The target was the ATP-binding protein of an ABC transporter from Erysipelothrix.

Target sequence: MKSILKLENMDFSYSKNNILESVSFAIDEGDFVALTGANGSGKSTLLKVILGFEKAQSGTVTLLDEPIDAFSQFDDIGYVPQGGLLGVADFPATSLEIVMLRLSKGSFFNFYNKSRKKRALEALERVGMEAYASEMINNLSGGQLQRVLIARELIVEPKVLFLDEPTNGLDQEAIRNLYQLLEKLNQDQKMTIVMVTHNLDHDVQKINRIFEVKDRKVQEVKTHV

Starting minibinder, 63 residues: MSLEEIFNENKMYGELAILRFDYLYELIKEGADEKEIEKAFKNFAESAEFFKESVKRSLKRLQ

In silico complex, binder last:
């Protein structure tokens, strides 16, 4: 199996507060991974280090065969942060517009064309939101909005999708629908999925690897019973 | 909230306005009907106002 992510002897601290110590593990292409742990354990911090938003004090982080310090393959990764886009529900855009904006470079007057619209509609279809393409995102349920935010990342056809607490604030039906979506993305398209969650008590039969963040360490736990 | 987060918010509002302008301009070039062009223009104008309001909020936060 080809490695997508590898951490070797990674240490991270905020100033004087050690958060992660001697962290080593790898994630392979096609894995469906949960990074678990109690609130405050460092799991979201771990994700930020993996994505290069925080710099490790020592060790190495390699993503898509590149050191994260020199990472250039940003269009090959998808990232859905906790809380989503800008506190999200008040941003005055349609579902289609939110997805299309992912292709923005900020300085070009070439944000819209029929090809980009088609790609965005296809991304919405993959998450079951094509009927809501013209709907303002502030009219969507939390679960619907979460799927639109995933579609926004899918439009670049990422090799790996990172999600930070994606079930937080969702009801049980929305959580179940989200897992079914993530399972479909992983199985049908062999997309690598890395999900940070503090609550892994719902059906996780398709998650093949679980890592627990505890006591500043990261340990893989058994997934089979 | 960080200065980068404030600037990213403004950037996103600006990008929405640019997206809607591009859509409006494509409709004009394709010879879309007047009602469709009028609607696209109103949507663009609204997004320009959202961007202006976003900048005003950011200026207050930086004080």
């Amino acid at each position: 199996m080809k490695s997508i992510l590898k951490l070797e002897n990674m240490d991270f601290s905020y100033s004087k507060n050690n958060i992660l110590e001697s962290v080593s593990f790898a994630i392979d292409e096609g894995d469906f991974v949960a990074l678990t742990g109690a609130n405050g354990s460092g799991k979201s911090t771990l994700l930020k280090v993996i994505l290069g938003f925080e710099k490790a004090q020592s060790g190495t982080v390699t993503l898509l065969d590149e050191p994260i310090d020199a990472f250039s393959q940003f269009d090959d990764i998808g990232y859905v942060p906790q809380g989503g886009l800008l506190g999200v529900a008040d941003f005055p855009a349609t579902s289609l517009e939110i997805v299309m904006l992912r292709l923005s470079k900020g300085s070009f007057f070439n944000f819209y064309n029929k090809s980009r619209k088609k790609r965005a509609l296809e991304a919405l279809e993959r998450v079951g939101m094509e009927a809501y393409a013209s709907e303002m995102i502030n009219n969507l349920s939390g679960g619907q909005l979460q799927r639109v935010l995933i579609a926004r990342e899918l439009i670049v056809e990422p090799k790996v999708l990172f999600l930070d607490e994606p079930t937080n604030g969702l009801d049980q039906e929305a959580i179940r629908n989200l897992y079914q979506l993530l399972e479909k993305l992983n199985q049908d398209q062999k997309m690598t999925i890395v999900m940070v969650t503090h609550n892994l008590d719902h059906d996780v039969q398709k998650i093949n690897r679980i890592f627990e963040v505890k006591d500043r360490k990261v340990q893989e736990v058994k997934t089979h019973v | 909230m960080s200065l980068e987060e404030i600037f990213n918010e403004n950037k996103m509002y600006g990008e929405l306005a640019i997206l809607r302008f591009d859509y409006l301009y494509e409709l004009i070039k394709e010879g879309a009907d007047e009602k469709e062009i009028e609607k696209a223009f109103k949507n663009f104008a609204e997004s320009a106002e959202f961007f202006k309001e976003s900048v005003k909020r950011s200026l207050k936060r930086l004080q």

All structures and effects on binding described here came from computation, not from experiment.

## Step 1: Glu15→Ile + Asp22→Val

The binder substitutions Glu15→Ile + Asp22→Val, both in the first helix, were predicted to impair binding severely. In the starting design, Glu15 hydrogen-bonded to target Ser104, and Asp22 to the backbone of target Asn110 and Phe111. The variant could not be placed reliably on the target, so its contacts were unknown. Neither new side chain could form hydrogen bonds, and both were β-branched, a shape that helices tend to disfavor; either feature may have contributed. The starting design remained the incumbent, the best design so far.

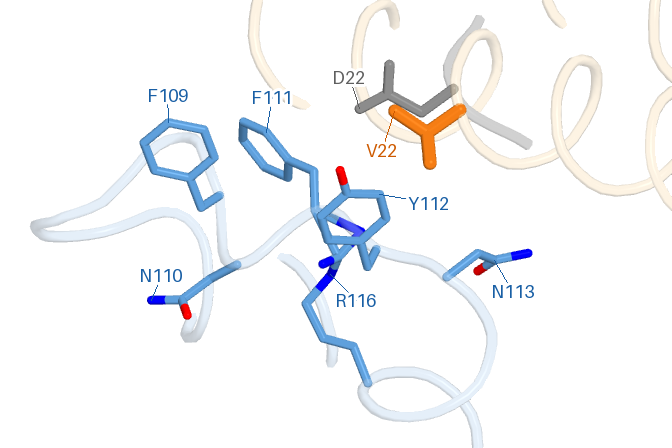
Asp22→Val beside target Phe109, Asn110, Phe111 and Tyr112, with the old side chain in gray, the new one in orange and target residues in blue. Only one of the repeated predictions is pictured each time, with dashes for its possible hydrogen bonds; the text goes by what most predictions agree on, which may be fewer bonds.

## Step 2: Tyr13→Leu

Tyr13→Leu left predicted binding about the same. Like the tyrosine, the leucine reached from the first helix to target Phe91 and Pro92, suggesting that this nonpolar contact needed neither a ring nor a hydroxyl. The incumbent kept Tyr13.

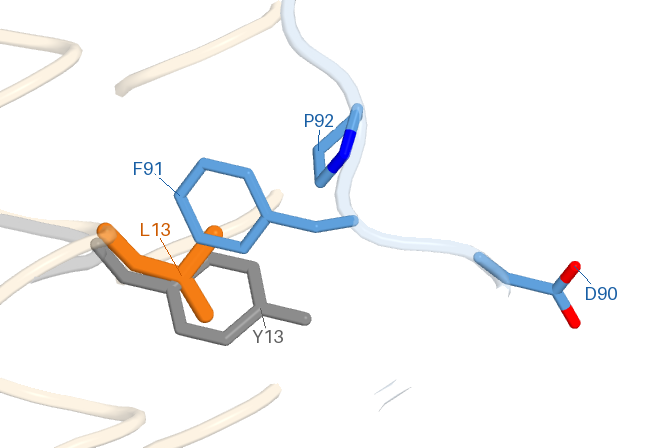
Tyr13→Leu with target Asp90, Phe91 and Pro92.

## Step 3: Glu15→Leu + Asp22→Ser

Glu15→Leu + Asp22→Ser was predicted to improve binding. Leu15 gave up the hydrogen bond to target Ser104 but rested against that residue and Phe111. Ser22 hydrogen-bonded to the backbone of target Phe109, Phe111 and Tyr112, where aspartate had bonded to Asn110 and Phe111. Nearby, binder Ile18 gained contact with target Phe108, and binder Tyr25 with target Phe109.

A small, neutral hydroxyl may have let this aromatic loop settle against the helix without the cost of burying a charge, although the two substitutions could not be credited separately. Both entered the new incumbent.

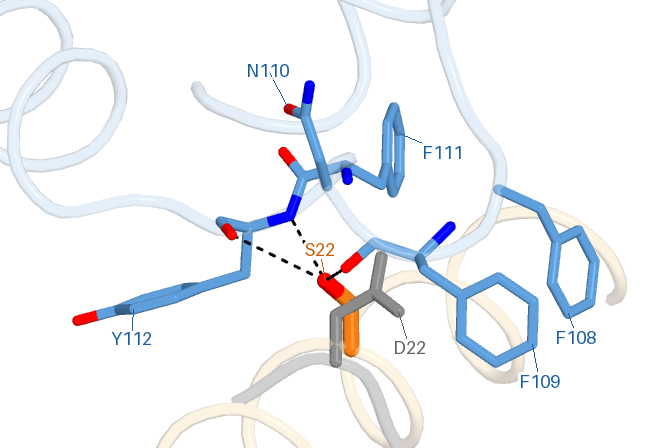
Asp22→Ser with the target residues from Phe108 to Tyr112.

## Step 4: Met1→Tyr + Glu30→Asp

Binding was predicted to suffer with Met1→Tyr + Glu30→Asp. Neither residue at the binder's N-terminus held a persistent target contact. Glu30, in the first helix, had formed a salt bridge with target Lys114, which Asp30 only grazed. Shortening the acid by a methylene group plausibly cost it the necessary reach, though an effect of Tyr1 was not excluded. The incumbent stood.

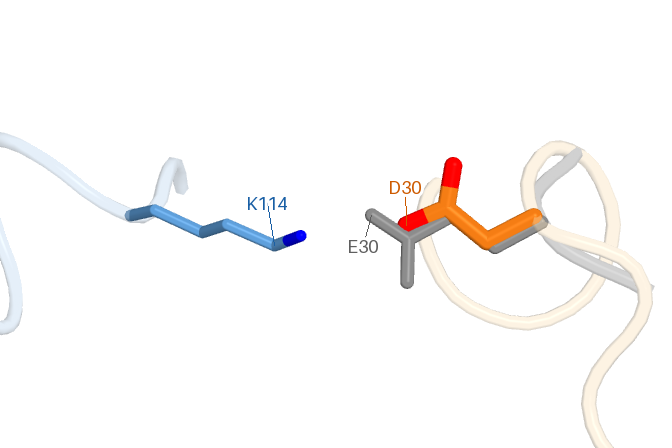
Glu30→Asp with target Lys114.

## Step 5: Phe7→Tyr

Phe7→Tyr made no appreciable difference to predicted binding. Phe7, early in the first helix, had no lasting partner on the target. Tyr7 hydrogen-bonded to target Glu153 and the backbone of Tyr79 and lay against Leu85, while binder Met1, Leu3 and Ile6 also picked up contacts. The contacts did not explain why this broader footprint brought no benefit, and the substitution was not retained.

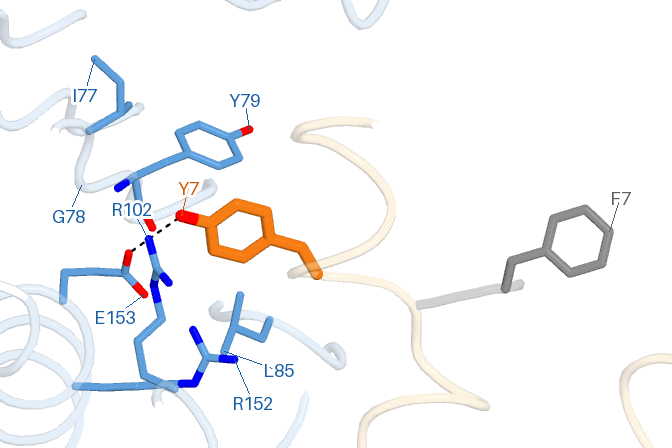
Phe7→Tyr near target Tyr79, Leu85 and Glu153, with the old binder superposed on the new pose.

## Step 6: Ile18→Glu

With Ile18→Glu, predicted binding was essentially unchanged. Both side chains leaned from the first helix onto target Phe108 and Phe111. The methylene groups of glutamate may have stood in for isoleucine while its carboxylate stayed in water. Ile18 remained in the incumbent.

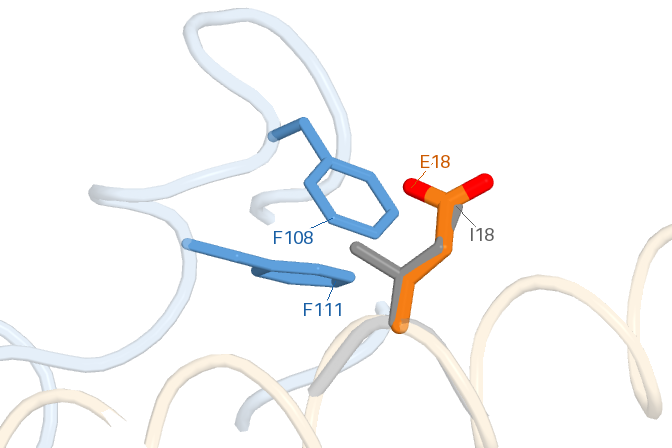
Ile18→Glu with target Phe108 and Phe111.

## Step 7: Arg20→Pro + Tyr25→Ile

Arg20→Pro + Tyr25→Ile was predicted to impair binding greatly. Arg20 had made a salt bridge with target Glu97 and a hydrogen bond to the backbone of Pro92, while Tyr25 had touched target Phe109. No trustworthy arrangement emerged for the variant. Proline could reproduce neither arginine interaction and, lacking an amide hydrogen, probably distorted the first helix, but its effect was not separated from that of Ile25. Both substitutions were discarded.

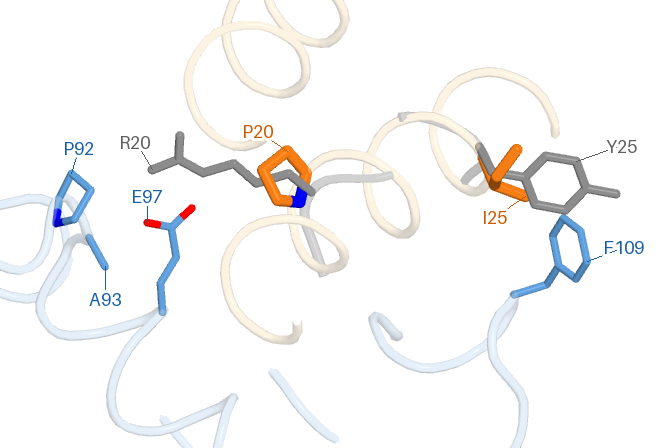
Arg20→Pro + Tyr25→Ile superposed on the earlier design's pose, with target Pro92, Ala93, Glu97 and Phe109.

## Step 8: Met12→Ile + Tyr23→Lys

The first-helix pair Met12→Ile + Tyr23→Lys was predicted to improve binding. Ile12 kept methionine's contact with target Phe91 but not that with Leu85, and Lys23 lay against target Tyr112 as tyrosine had. The new contacts appeared farther away, where binder Met1 met target Phe74 and binder Leu3 met target Phe71 and Ile77. The helix may have shifted its seating, but the local contacts did not explain the gain or assign it to either substitution. This variant became the incumbent.

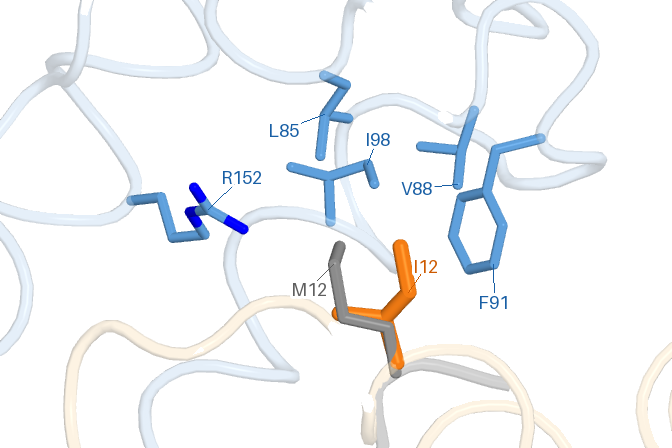
Met12→Ile with target Leu85, Val88, Phe91, Ile98 and Arg152.

## Step 9: Leu3→Asn + Tyr25→Met

For Leu3→Asn + Tyr25→Met, the prediction was impaired binding. Leu3, near the start of the first helix, had nestled among target Leu51, Phe71, Phe74 and Ile77, whereas Asn3 found no stable partner. Binder Glu4 and Phe7 also lost target Phe53, and binder Ile6 lost target Phe74. Because Met25 preserved the contact with target Phe109, a polar amide facing a nonpolar patch seemed the likelier cause. Neither substitution was kept.

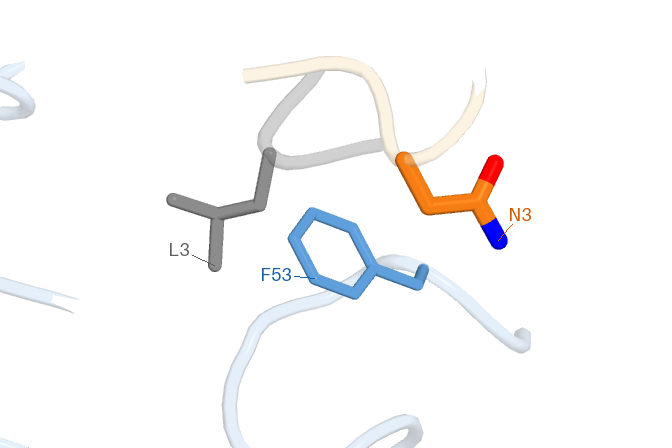
Leu3→Asn with target Phe53, the old binder overlaid on the new pose.

## Step 10: Leu16→His

On its own, Leu16→His was predicted to improve binding. From the middle of the first helix, leucine had contacted target Phe91, Pro92, Ala93 and Glu97. Histidine kept all of these, reached target Leu101 and added a hydrogen bond to Glu97. Its flat, polar ring apparently suited a site where nonpolar surface adjoined a carboxylate.

In the binder's second helix, Glu46 gained contact with target Pro92, and Phe50 with target Asp90 and Phe91. Binder Met1 meanwhile lost target Phe74, and binder Leu3 lost target Leu51 and Phe71, suggesting that these particular contacts were dispensable. His16 joined the incumbent.

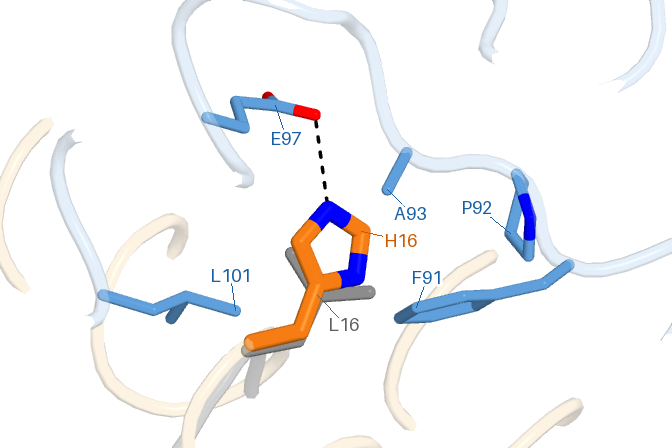
Leu16→His with target Phe91, Pro92, Ala93, Glu97 and Leu101.

## Step 11: Ile12→Trp + Glu26→Val

Ile12→Trp + Glu26→Val was predicted to impair binding. In the incumbent, Ile12 touched target Phe91 and Leu101; tryptophan kept Leu101 but traded Phe91 for Arg102 and Arg152. Binder position 26, farther along the same helix, only brushed target Tyr112 with either side chain. The indole may have been too bulky to sit beside Phe91, although it was not tested alone. The incumbent was unchanged.

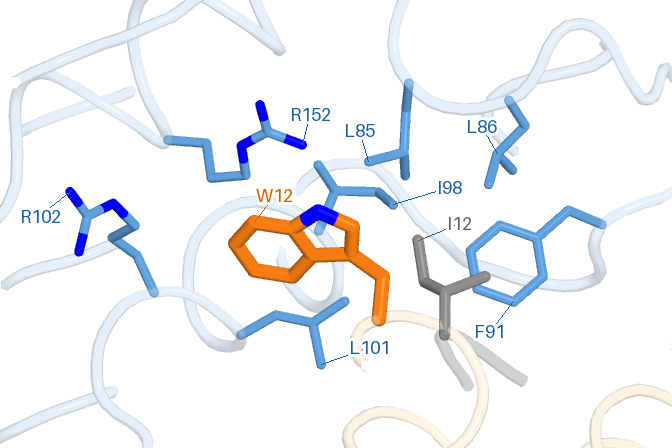
Ile12→Trp with target residues including Phe91, Leu101, Arg102 and Arg152.

## Step 12: His16→Phe

His16→Phe impaired predicted binding. Phenylalanine touched the same target residues as histidine but could not hydrogen-bond to Glu97. Binder Ile12, Glu46 and Phe50 also lost their respective contacts with target Leu101, Pro92 and Asp90. Since histidine had now outperformed both leucine and phenylalanine, its advantage probably lay in its polar nitrogens more than in simply having a ring. His16 stayed.

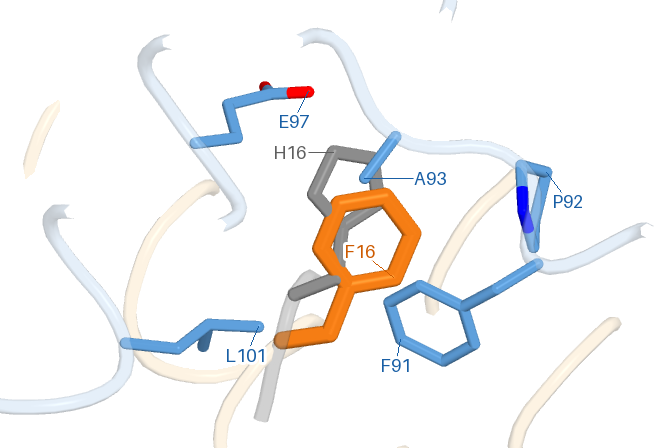
His16→Phe with target Phe91, Pro92, Ala93, Glu97 and Leu101.

## Step 13: Phe50→Leu

In the second helix, Phe50→Leu was predicted to impair binding. The phenyl ring had spanned target Val88, Asp90, Phe91 and Pro92, of which leucine reached only Pro92, and binder His16 lost its own contact with that proline. The smaller side chain seemed unable to cover this loop. Binder Met1 and Leu3 regained their earlier contacts without making up the deficit, and the incumbent retained Phe50.

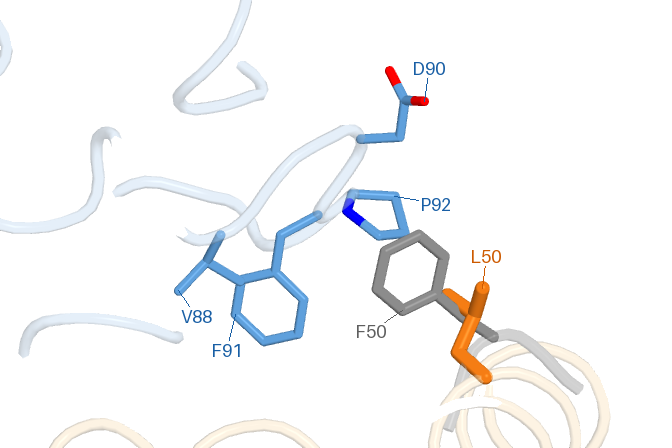
Phe50→Leu with target Val88, Asp90, Phe91 and Pro92.

## Step 14: His16→Val + Phe50→Val

A large loss of binding was predicted for His16→Val + Phe50→Val. Val16 still touched target Phe91, Ala93 and Leu101 but lost Pro92 and Glu97, hydrogen bond included. Val50 reached only target Pro92, from which binder Glu46 disengaged. Shrinking both side chains probably stripped the same target loop of support from both helices, and valine's low helix propensity may have added to the cost. The pair was rejected.

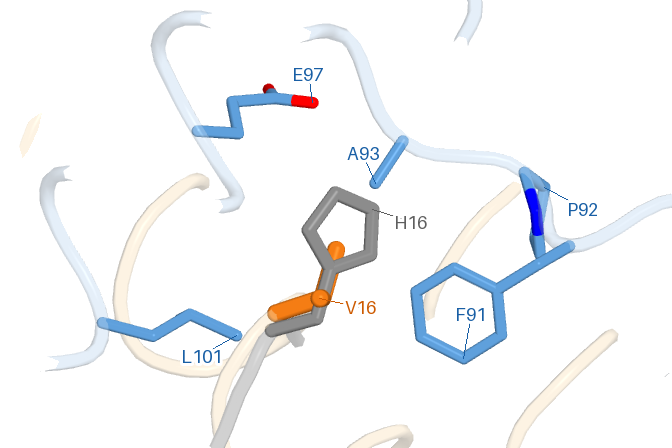
His16→Val with target Phe91, Pro92, Ala93, Glu97 and Leu101.

## Step 15: Leu19→Phe + Glu26→Arg

Together, Leu19→Phe + Glu26→Arg were predicted to impair binding. Phe19, in the first helix, kept leucine's target partners: Glu97, Met100, Leu101, Phe111 and Tyr112. Arg26 added hydrogen bonds to target Asn110 and the backbone of Tyr112. However, binder Leu15 lost target Ser104, and binder His16 lost target Leu101. One reading was that the larger ring pushed its neighbors off the surface, though the arginine could also have been responsible. The incumbent held.

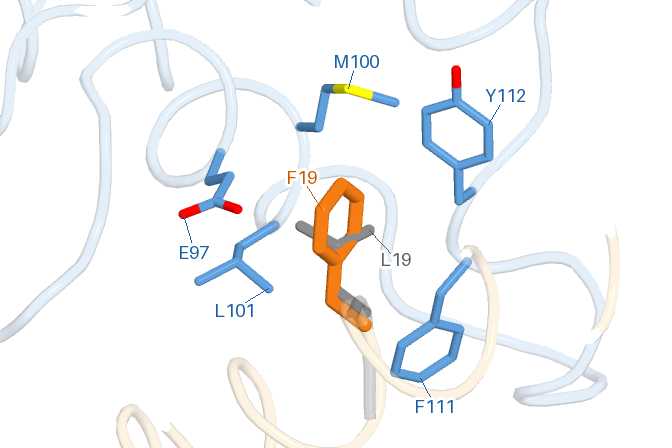
Leu19→Phe with target Glu97, Met100, Leu101, Phe111 and Tyr112.

## Step 16: Ser22→Phe

The single substitution Ser22→Phe was predicted to impair binding. In the incumbent, serine hydrogen-bonded to the backbone of target Phe108, Phe109, Phe111 and Tyr112. Phenylalanine kept only a nonpolar contact with Phe111, while binder Phe21 lost target Phe109 and binder His16 lost target Leu101. Although rich in aromatic rings, the loop apparently offered its backbone at this spot and preferred a small polar partner. Ser22 was retained.

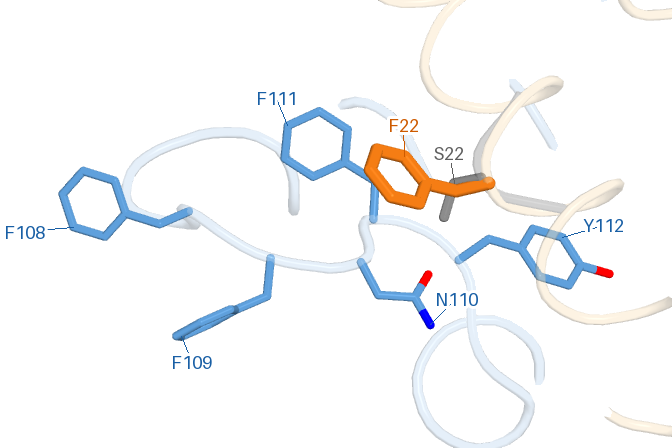
Ser22→Phe with the target residues from Phe108 to Tyr112.

## Step 17: Ile12→Tyr + Phe50→Leu

Ile12→Tyr + Phe50→Leu was predicted to impair binding sharply. Tyr12 kept target Leu101 but lost Phe91, and Leu50 again reached only target Pro92, which binder His16 and Glu46 both released. Renewed contacts at binder Met1 and Leu3 did not compensate. Phe50→Leu alone had cost less, so tyrosine appeared to add to the damage, perhaps because neither position now held target Phe91. The variant did not displace the incumbent.

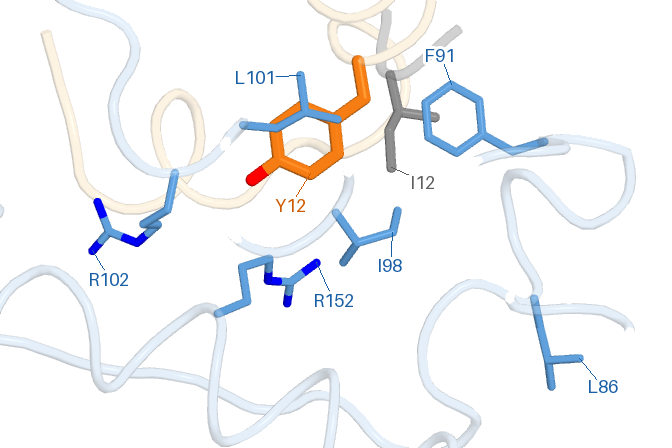
Ile12→Tyr with target residues including Phe91, Ile98 and Leu101.

## The final design

The best design overall was the incumbent from step 10, carrying Met12→Ile + Glu15→Leu + Leu16→His + Asp22→Ser + Tyr23→Lys. It was predicted to bind far better than the starting design, and its interface was modelled with confidence.

Final sequence: MSLEEIFNENKIYGLHAILRFSKLYELIKEGADEKEIEKAFKNFAESAEFFKESVKRSLKRLQ

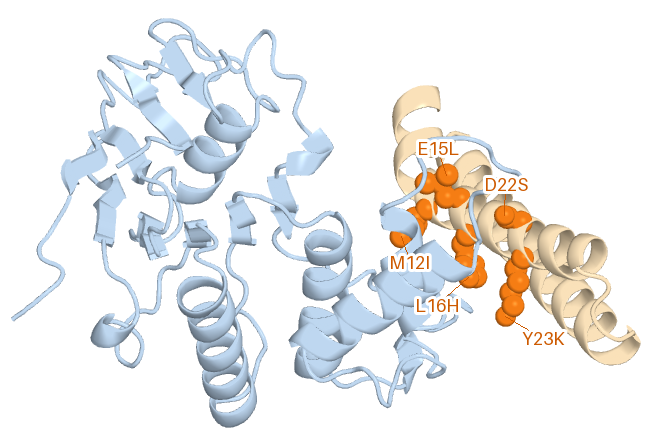
The whole final complex, with the target in pale blue, the binder in pale orange and side chains that differ from the start as orange spheres.

## What the predictions favored

The predictions favored a binder that held two target loops and the helix between them. At the target's Val88–Ala93 loop, they preferred a broad aromatic ring at binder position 50 and a compact nonpolar residue such as isoleucine at 12, though 12 was never varied alone. Around target Glu97 and Leu101, they favored histidine at binder position 16, which combined packing with a hydrogen bond. At the target's Phe108–Tyr112 loop, they favored a small hydrogen-bonding side chain at binder position 22, where serine had arrived together with Leu15.

Paired substitutions gave less direct support for keeping the binder's medium-sized Leu19, its nonpolar Leu3, and its long, charged Arg20 and Glu30, which bridged to target Glu97 and Lys114 respectively. Binder positions 13 and 18 tolerated the replacements tried.

The predictions disfavored bulky rings at binder positions 12, 19 and 22, smaller side chains at 50, purely nonpolar ones at 16, and the pairs that placed proline at 20 or β-branched residues at 15 and 22. Extra contacts near the binder's N-terminus did not reliably improve predicted binding, and did not offset a looser hold on target Phe91 and Pro92.